# Mutating a helical minibinder against a cyanobacterial histidine kinase

The surface this binder covers, on a histidine kinase from Cyanobacteriota, centres on a helix with exposed valines and a phenylalanine. A neighbouring strand and loops extend the greasy patch, and acidic side chains lie around its edges.

The target, possibly one domain of the kinase: MSIPCQIVVEGNPAIIYASRNGAPDKVRRILKPFLGKFCQEREAAGEYHDTPECLVAQIVVRFGFEICEDDFSNLKVSMTYDPNAEYIYSVESDLTVQVWIPEEEYRQNPALGLKGCRLLPEEGWKID

The starting binder, with 79 residues and three helices: SRLRAILDGEGFTEAEVKERVRKGKAKAVEFMEVFFENGQFKSDRKFVRHLVALYRRSKNKNYRQLGDDIEAIYERMMQ

In silico complex, binder last:
């Protein structure tokens, strides 16, 4: 069963879409350890100015292989929210991740983004 | 990890690796273009750097060559 999702990063307008494997269990198992490592690497390098830009790039590279399992073909990046997303993950500046479920308002007007979604507070997480 | 095993070609024939490299190259070019053309993302160089590093660490020569090819394509795009 295909479960599409989107990932958005605070501070950058890119919207990363994955056409499958987007349920919270799978995304958390991949994204949580990656974000922990990303944070450690940024601190060790002393790089603070372009964190959202780096994060978007690295999510596409590393997460795309792991979340899609076969290649990049199930991943895309755009400025436009996709009405078919079943989950949206928002990565905050402190690398906390919140999980959202699109509702009917979003499906009728995806340009609403997270305003058309319901927060799932129990599904979110912080970096280790 | 599973990603490292895939990129080292474990469990794949030579033909299967070459097909994955072909598809991966086409998709990487697509992403480079998306990032490059959308300057507000500011992620094009970072995408190329990390992807090339990932491929260049592979035990498989086809994936290492892919890394080199991607870097060359990006350098030409920037001219």
């Amino acid at each position: 069963m295909s479960i599409p999702c989107q990932i958005v990063v605070e501070g950058n307008p890119a919207i990363i879409y994955a056409s499958r494997n987007g349920a919270p269990d799978k995304v958390r198992r991949i994204l949580k350890p990656f974000l922990g490592k990303f944070c450690q690497e940024r601190e060790a390098a002393g790089e603070y100015h372009d964190t959202p830009e780096c994060l978007v790039a690295q999510i596409v590279v590393r997460f795309g292989f792991e979340i899609c399992e076969d290649d990049f073909s199930n991943l895309k990046v755009s400025m436009t929210y996709d009405p078919n997303a079943e989950y949206i993950y928002s990565v905050e500046s402190d690398l906390t991740v919140q999980v959202w479920i699109p509702e009917e308002e979003y499906r009728q007007n995806p340009a609403l983004g997270l305003k058309g979604c319901r927060l799932l507070p129990e599904e979110g997480w912080k970096i280790d | 990890s599973r990603l490292r095993a895939i990129l080292d070609g474990e469990g794949f024939t030579e033909a299967e690796v070459k097909e994955r490299v072909r598809k991966g190259k086409a998709k990487a070019v697509e992403f480079m273009e998306v990032f490059f053309e959308n300057g507000q993302f500011k992620s094009d160089r970072k995408f190329v750097r990390h992807l090339v590093a990932l491929y260049r660490r592979s035990k498989n020569k086809n994936y290492r060559q892919l890394g080199d090819d991607i870097e060359a394509i990006y350098e030409r795009m920037m001219q």

All structures and binding outcomes here are computed predictions, and none comes from an assay. Each candidate is built on the running best, initially the starting binder, and its mutations carry forward only if it does better. Residues belong to the binder unless marked as the target's.

## Leu3Met + Phe41Asn + His50Phe

Honestly, Leu3Met + Phe41Asn + His50Phe looks like a step backward in predicted binding. Phe41, at the start of helix 3, rests against target Pro13, Ala14, Val77 and Met79, whereas the small, polar asparagine finds no lasting partner. Phe50 also loses target Val61. Met3 adds a backbone hydrogen bond to target Glu66, apparently too little compensation.

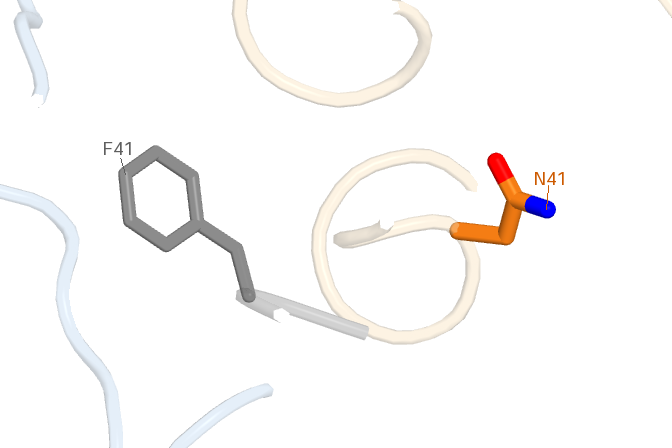
Phe41Asn with the old binder overlaid on the new pose, old side chain gray and new orange; target residues, blue in other close-ups, are too distant to draw. Dashes in these pictures mark polar contacts in a single prediction; only those that persist from model to model count as bonds in the text.

## Phe41Thr + Lys42His + Ser43Phe

If Phe41Thr + Lys42His + Ser43Phe goes ahead, the running best is expected to remain much the better binder. The candidate has no reliable placement. Plausibly, threonine cannot fill the space Phe41 leaves, while phenylalanine crowds the spot where Ser43 hydrogen-bonds to the backbone of target Glu53.

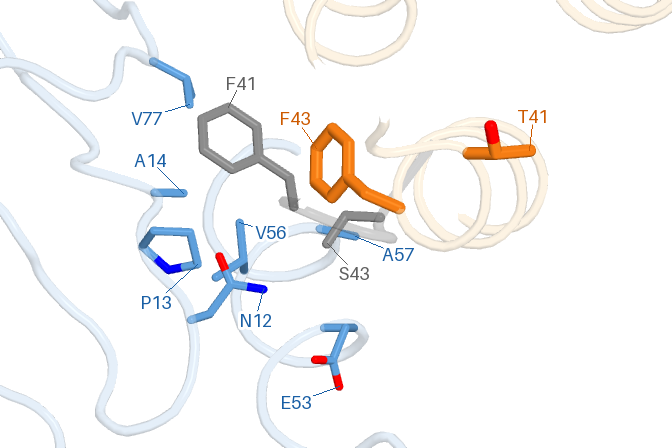
Phe41Thr and Ser43Phe overlaid on the earlier pose, near target Pro13, Glu53 and Val56.

## Leu7Phe + Lys23Glu + Lys27Gly

The binder is altered by Leu7Phe + Lys23Glu + Lys27Gly, and its predicted grip loosens sharply. No convincing complex forms. Glycine removes the helix 2 lysine's hydrogen bond to the backbone of target Leu75 and may destabilize that helix. Leu7 touches target Phe65, so added bulk there could also matter.

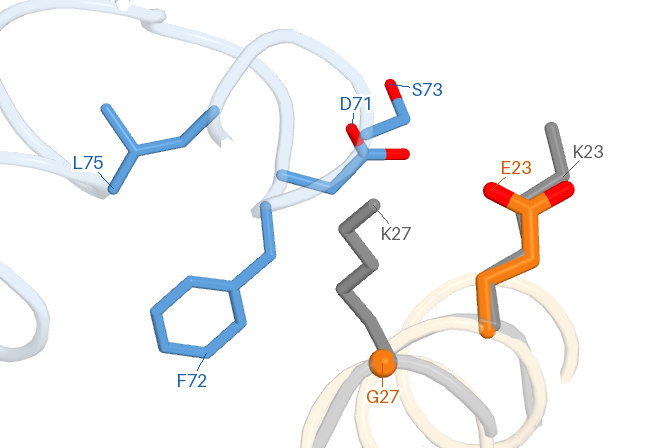
Lys27Gly and Lys23Glu overlaid on the earlier pose, near target Phe72, Ser73 and Leu75.

## Phe31Met + Phe35Ile + Gln40Thr

Phe31Met + Phe35Ile + Gln40Thr looks like a large step backward in the model. Met31 loses target Phe72 and Lys76, Ile35 only grazes target Val77, and Thr40 lets go of target Pro13 and Met79. The binder shifts and Phe41 loses several partners, suggesting that the original side chains together help seat it.

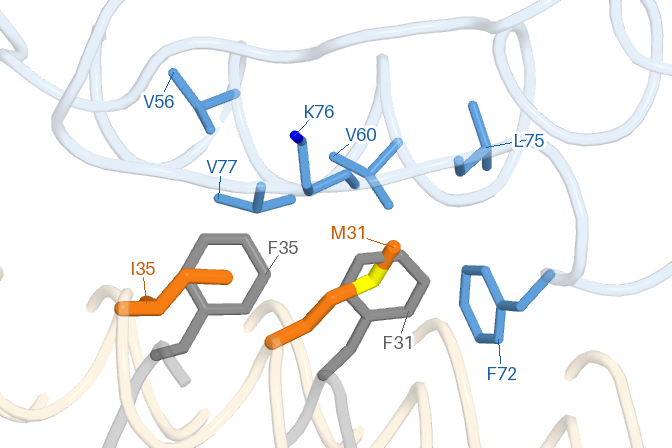
Phe31Met and Phe35Ile beside target Val56, Val60, Phe72 and Val77.

## Lys46Glu + Phe47Arg

If we make Lys46Glu + Phe47Arg, the running best is predicted to stay far ahead. The candidate cannot be placed with confidence. On helix 3, Lys46 forms a salt bridge with target Asp50, and Phe47 covers target Val60 and Val61. The likely trouble is acid facing acid, plus a charge on greasy surface.

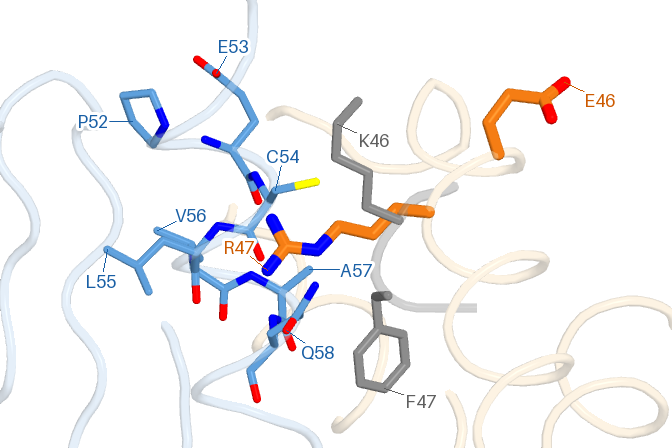
Lys46Glu and Phe47Arg overlaid on the earlier pose, near target Glu53, Cys54 and Ala57.

## Arg20Glu + Phe31Ile + Lys46His

The binder takes on Arg20Glu + Phe31Ile + Lys46His, and its predicted grip tightens greatly. Ile31 keeps target Val60 and trades the ring's other partners for target Phe65. Glu20 leaves target Asp70, while His46 stays against target Glu53 and Cys54 without the salt bridge. Isoleucine may fit the target helix better, but these contacts hardly explain so large a gain. All three mutations carry forward.

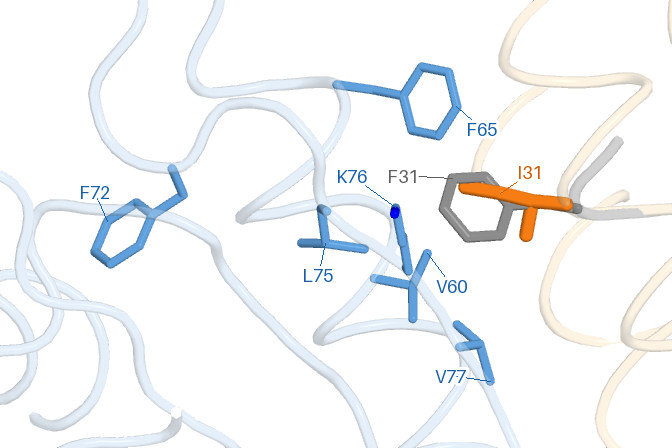
Phe31Ile among target Val60, Phe65, Phe72 and Val77.

## Ile6Val + Leu7Val

Honestly, Ile6Val + Leu7Val looks like a wash for predicted binding. In the running best, both helix 1 residues touch target Cys68; Val6 instead meets target Asp70, and Val7 target Phe65. Modest trimming seems tolerated here, but neither mutation is kept.

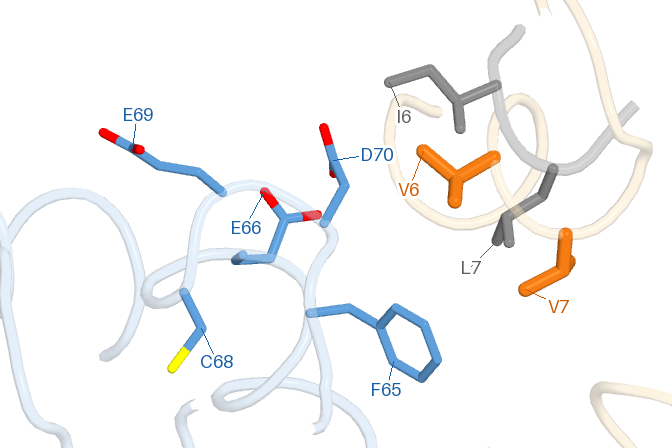
Ile6Val and Leu7Val beside target Phe65, Cys68 and Asp70.

## Arg2Lys + Leu7Ala + Tyr55Leu

If Arg2Lys + Leu7Ala + Tyr55Leu goes ahead, the running best is expected to bind far better than the candidate. No dependable pose emerges. Arg2 and Tyr55 only brush the target, so Leu7's lost reach toward target Cys68, or poorer packing within the binder, may be responsible.

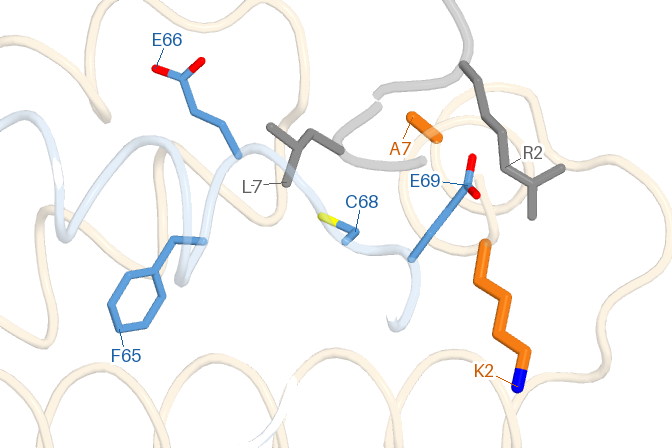
Leu7Ala and Arg2Lys overlaid on the earlier pose, near target Cys68 and Glu69.

## Phe35Met + Lys42Leu + His46Val

With Phe35Met + Lys42Leu + His46Val, the modelled grip becomes much looser. Phe35 sits against target Val56 and Val77, whereas methionine merely skims the target helix. Leu42 and Val46 both touch target Cys54, but bring nothing polar to its acidic surroundings. His50 also loses its hydrogen bond to target Gln58.

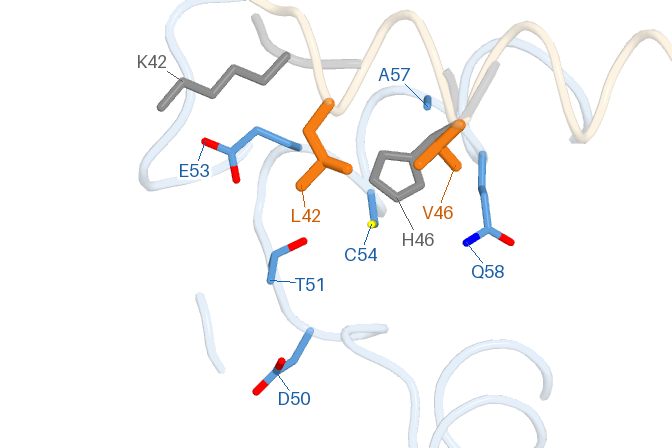
His46Val and Lys42Leu beside target Glu53, Cys54 and Ala57.

## Asn38Leu + Lys42Leu + Leu54Met

Asn38Leu + Lys42Leu + Leu54Met looks like a setback in the prediction. Leu38 makes fuller contact with target Met79, but Met54 loses target Glu66. Leu42 still touches target Glu53, though without lysine's complementary charge, which may contribute to the loss.

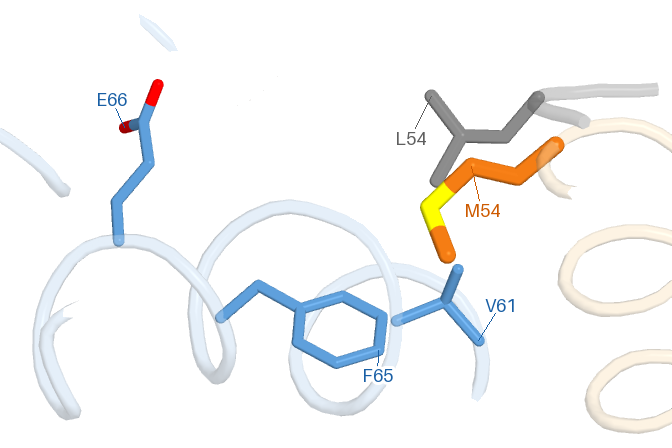
Leu54Met beside target Val61, Phe65 and Glu66.

## Leu7Gly + Leu51Phe

If we make Leu7Gly + Leu51Phe, the running best keeps a wide predicted lead. The candidate's position is uncertain. Leu51 nestles against target Val61 and Phe65, where a ring may not fit, and Gly7 offers target Cys68 no side chain while probably weakening helix 1.

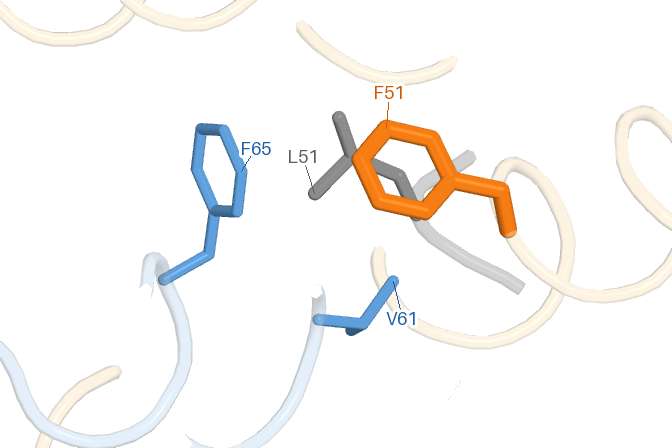
Leu51Phe overlaid on the earlier pose, near target Val61 and Phe65.

## Lys27Thr + Gln40Val + Tyr55Ile

The binder is altered by Lys27Thr + Gln40Val + Tyr55Ile, and its computed grip weakens drastically. No trustworthy arrangement appears. Threonine is probably too short to reach the backbone of target Leu75 as Lys27 does, and Val40 may disturb the loop's contact with target Met79.

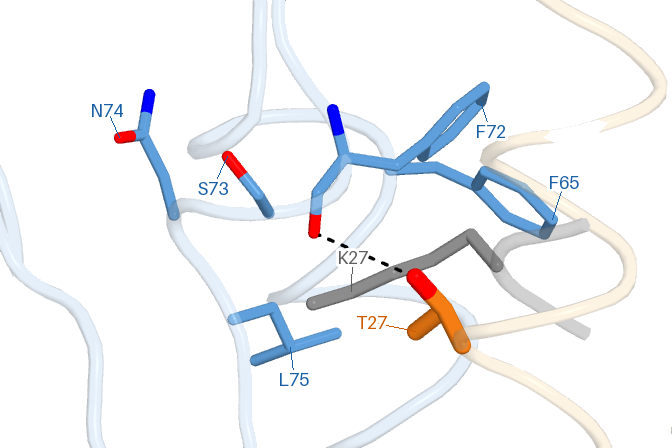
Lys27Thr with target Phe65, Ser73 and Leu75.

## Leu3Ser + Phe35Lys

Frankly, Leu3Ser + Phe35Lys looks like a major loss of predicted affinity. The model settles on no clear pose. Leu3 lies against target Glu66 and Ile67, and Phe35 against target Val56 and Val77, so these polar replacements presumably sacrifice hydrophobic packing at both sites.

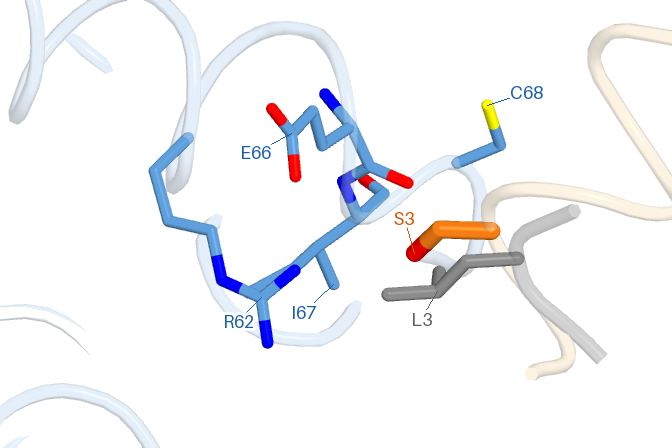
Leu3Ser overlaid on the earlier pose, near target Glu66 and Ile67.

## Gln40Arg + Phe41Asn + His46Tyr

If Gln40Arg + Phe41Asn + His46Tyr goes ahead, the running best is expected to remain the better binder. Asn41 hydrogen-bonds to target Asn12, and Tyr46 to target Asp50. However, Phe41's hydrophobic contacts vanish and Arg40 leaves target Met79, losses that seem to outweigh the polar gains.

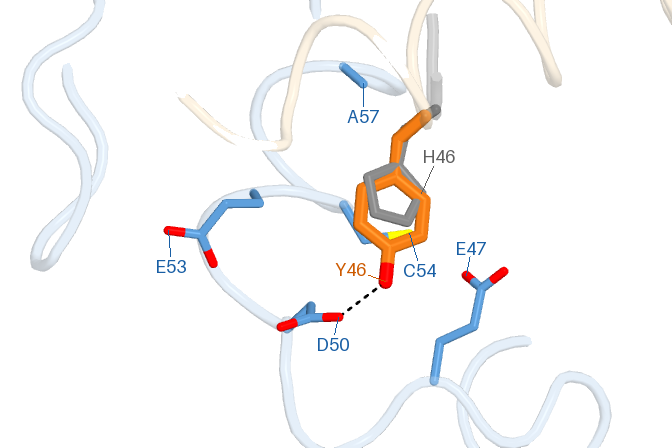
His46Tyr beside target Asp50, Glu53 and Cys54.

## Lys27Ile + His46Lys

The binder takes on Lys27Ile + His46Lys, and its predicted grip slackens severely. Its placement becomes unreliable. An isoleucine side chain cannot replace Lys27's hydrogen bond to the target backbone, although restoring lysine at position 46 may share the blame.

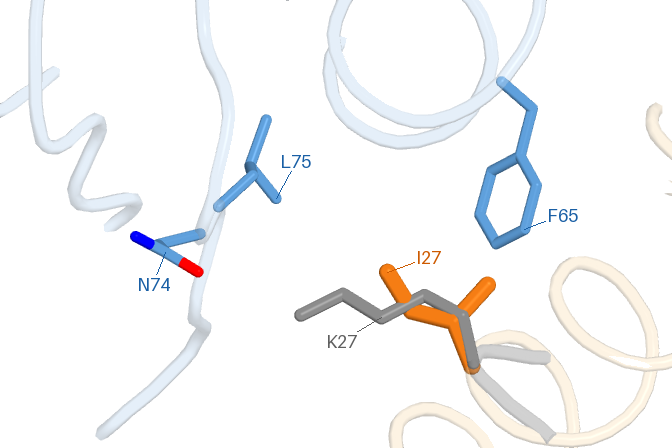
Lys27Ile overlaid on the earlier pose, near target Phe65, Asn74 and Leu75.

## Gln40Glu + His46Lys

Gln40Glu + His46Lys looks like a big step backward in modelled binding. Lys46 regains its salt bridge with target Asp50, but Glu40 loses target Met79, and His50 no longer hydrogen-bonds to target Gln58. A restored charge pair evidently does not guarantee a better interface.

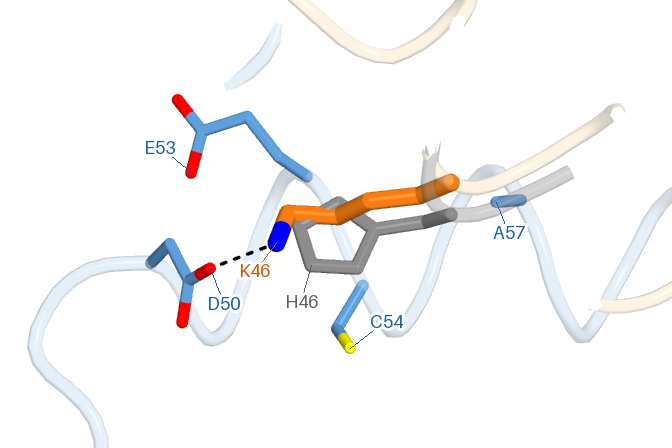
His46Lys beside target Asp50, Glu53 and Cys54.

## Leu3Ala + Lys42Arg + Ser43Thr

If we make Leu3Ala + Lys42Arg + Ser43Thr, the running best is predicted to be outperformed. Arg42 reaches target Asp50 as well as Glu53. Thr43 exchanges serine's hydrogen bond to the target backbone for one to target Asn12, and leans on target Glu53 and Val56, plausibly helped by its extra methyl. Ala3 retains only glancing contacts. The three carry forward together.

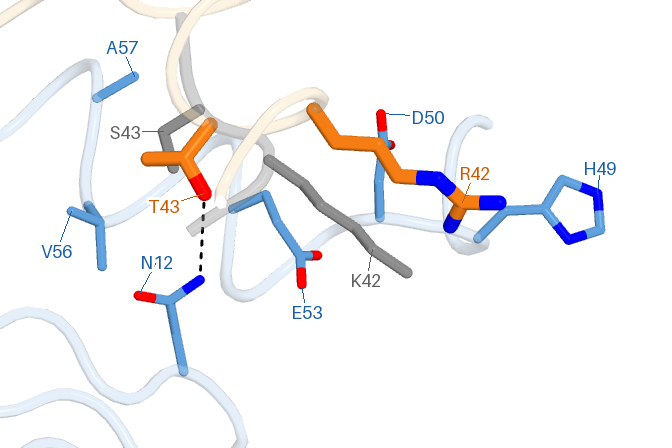
Ser43Thr and Lys42Arg beside target Asn12, Asp50, Glu53 and Val56.

## Lys27Arg + Arg42Tyr

With Lys27Arg + Arg42Tyr, the predicted grip loosens. Arg27 keeps the hydrogen bond to the backbone of target Ser73 but loses the one to target Leu75. Tyr42 swaps target Asp50 for Thr51 and removes a positive charge from the acidic edge. Either change could account for the decline.

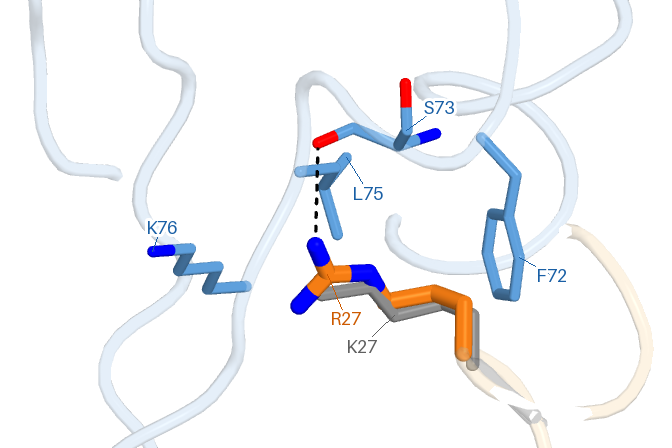
Lys27Arg beside target Phe72, Ser73 and Leu75.

## Asn38Trp + Asp44Leu

Honestly, Asn38Trp + Asp44Leu looks like an improvement in predicted binding. Trp38, late in helix 2, offers target Met79 a broader hydrophobic face than asparagine does. Position 44 has no lasting target contact before or after, so any effect there is probably indirect. Lys27 also moves a hydrogen bond from the backbone of target Leu75 to that of target Gly64. Both mutations are kept.

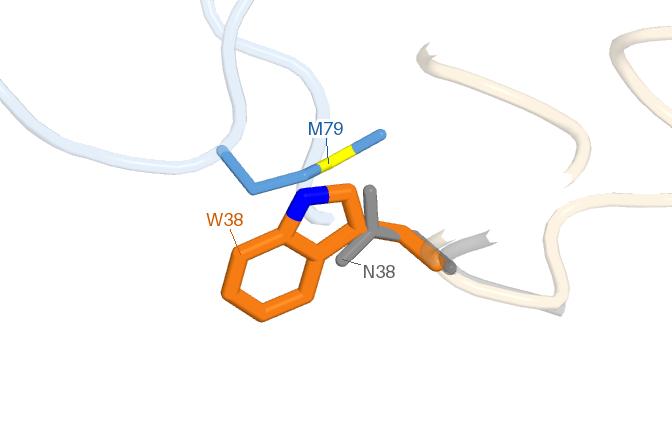
Asn38Trp beside target Met79.

## What this target wants from a binder

The best design overall carries Leu3Ala + Arg20Glu + Phe31Ile + Asn38Trp + Lys42Arg + Ser43Thr + Asp44Leu + Lys46His. It is predicted to bind far better than the start, with a confidently modelled interface.

Its sequence: SRARAILDGEGFTEAEVKEEVRKGKAKAVEIMEVFFEWGQFRTLRHFVRHLVALYRRSKNKNYRQLGDDIEAIYERMMQ

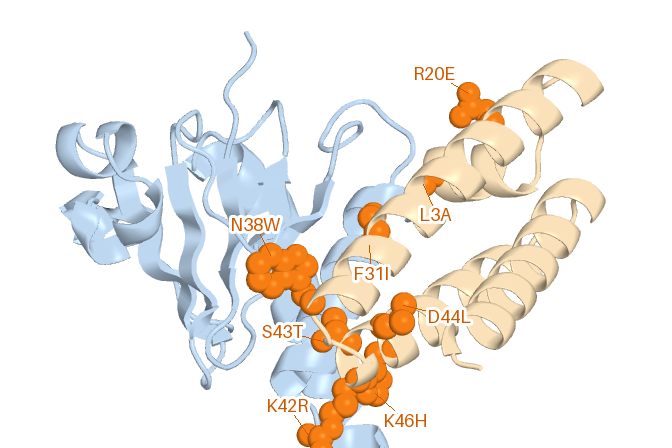
The final complex, target pale blue and binder pale orange, with side chains that differ from the start as orange spheres.

Because mutations always come in groups here, individual preferences are inferences. The predictions favor a hydrophobic centre: Ile31, Phe47, Leu51 and Leu54 over the target's Val60, Val61 and Phe65, and Val34, Phe35 and Trp38 over its Val56, Val77 and Met79.

Around that centre they favor polar side chains that reach specific partners. Arg42, Arg45 and His46 engage target Asp50, Arg2 pairs with target Glu69, and Gln40 lies against target Pro13 and Met79. Hydrogen bonds link Thr43 to target Asn12, His50 to target Gln58, and the long Lys27 to the target backbone.

They disfavor charges on the greasy patch, glycine in the helices, and uncharged residues at position 42. Every candidate replacing Lys27, Phe35, Gln40 or Phe41 also fares worse, so the predictions favor keeping these, even though Phe41 is not among the final model's contacts.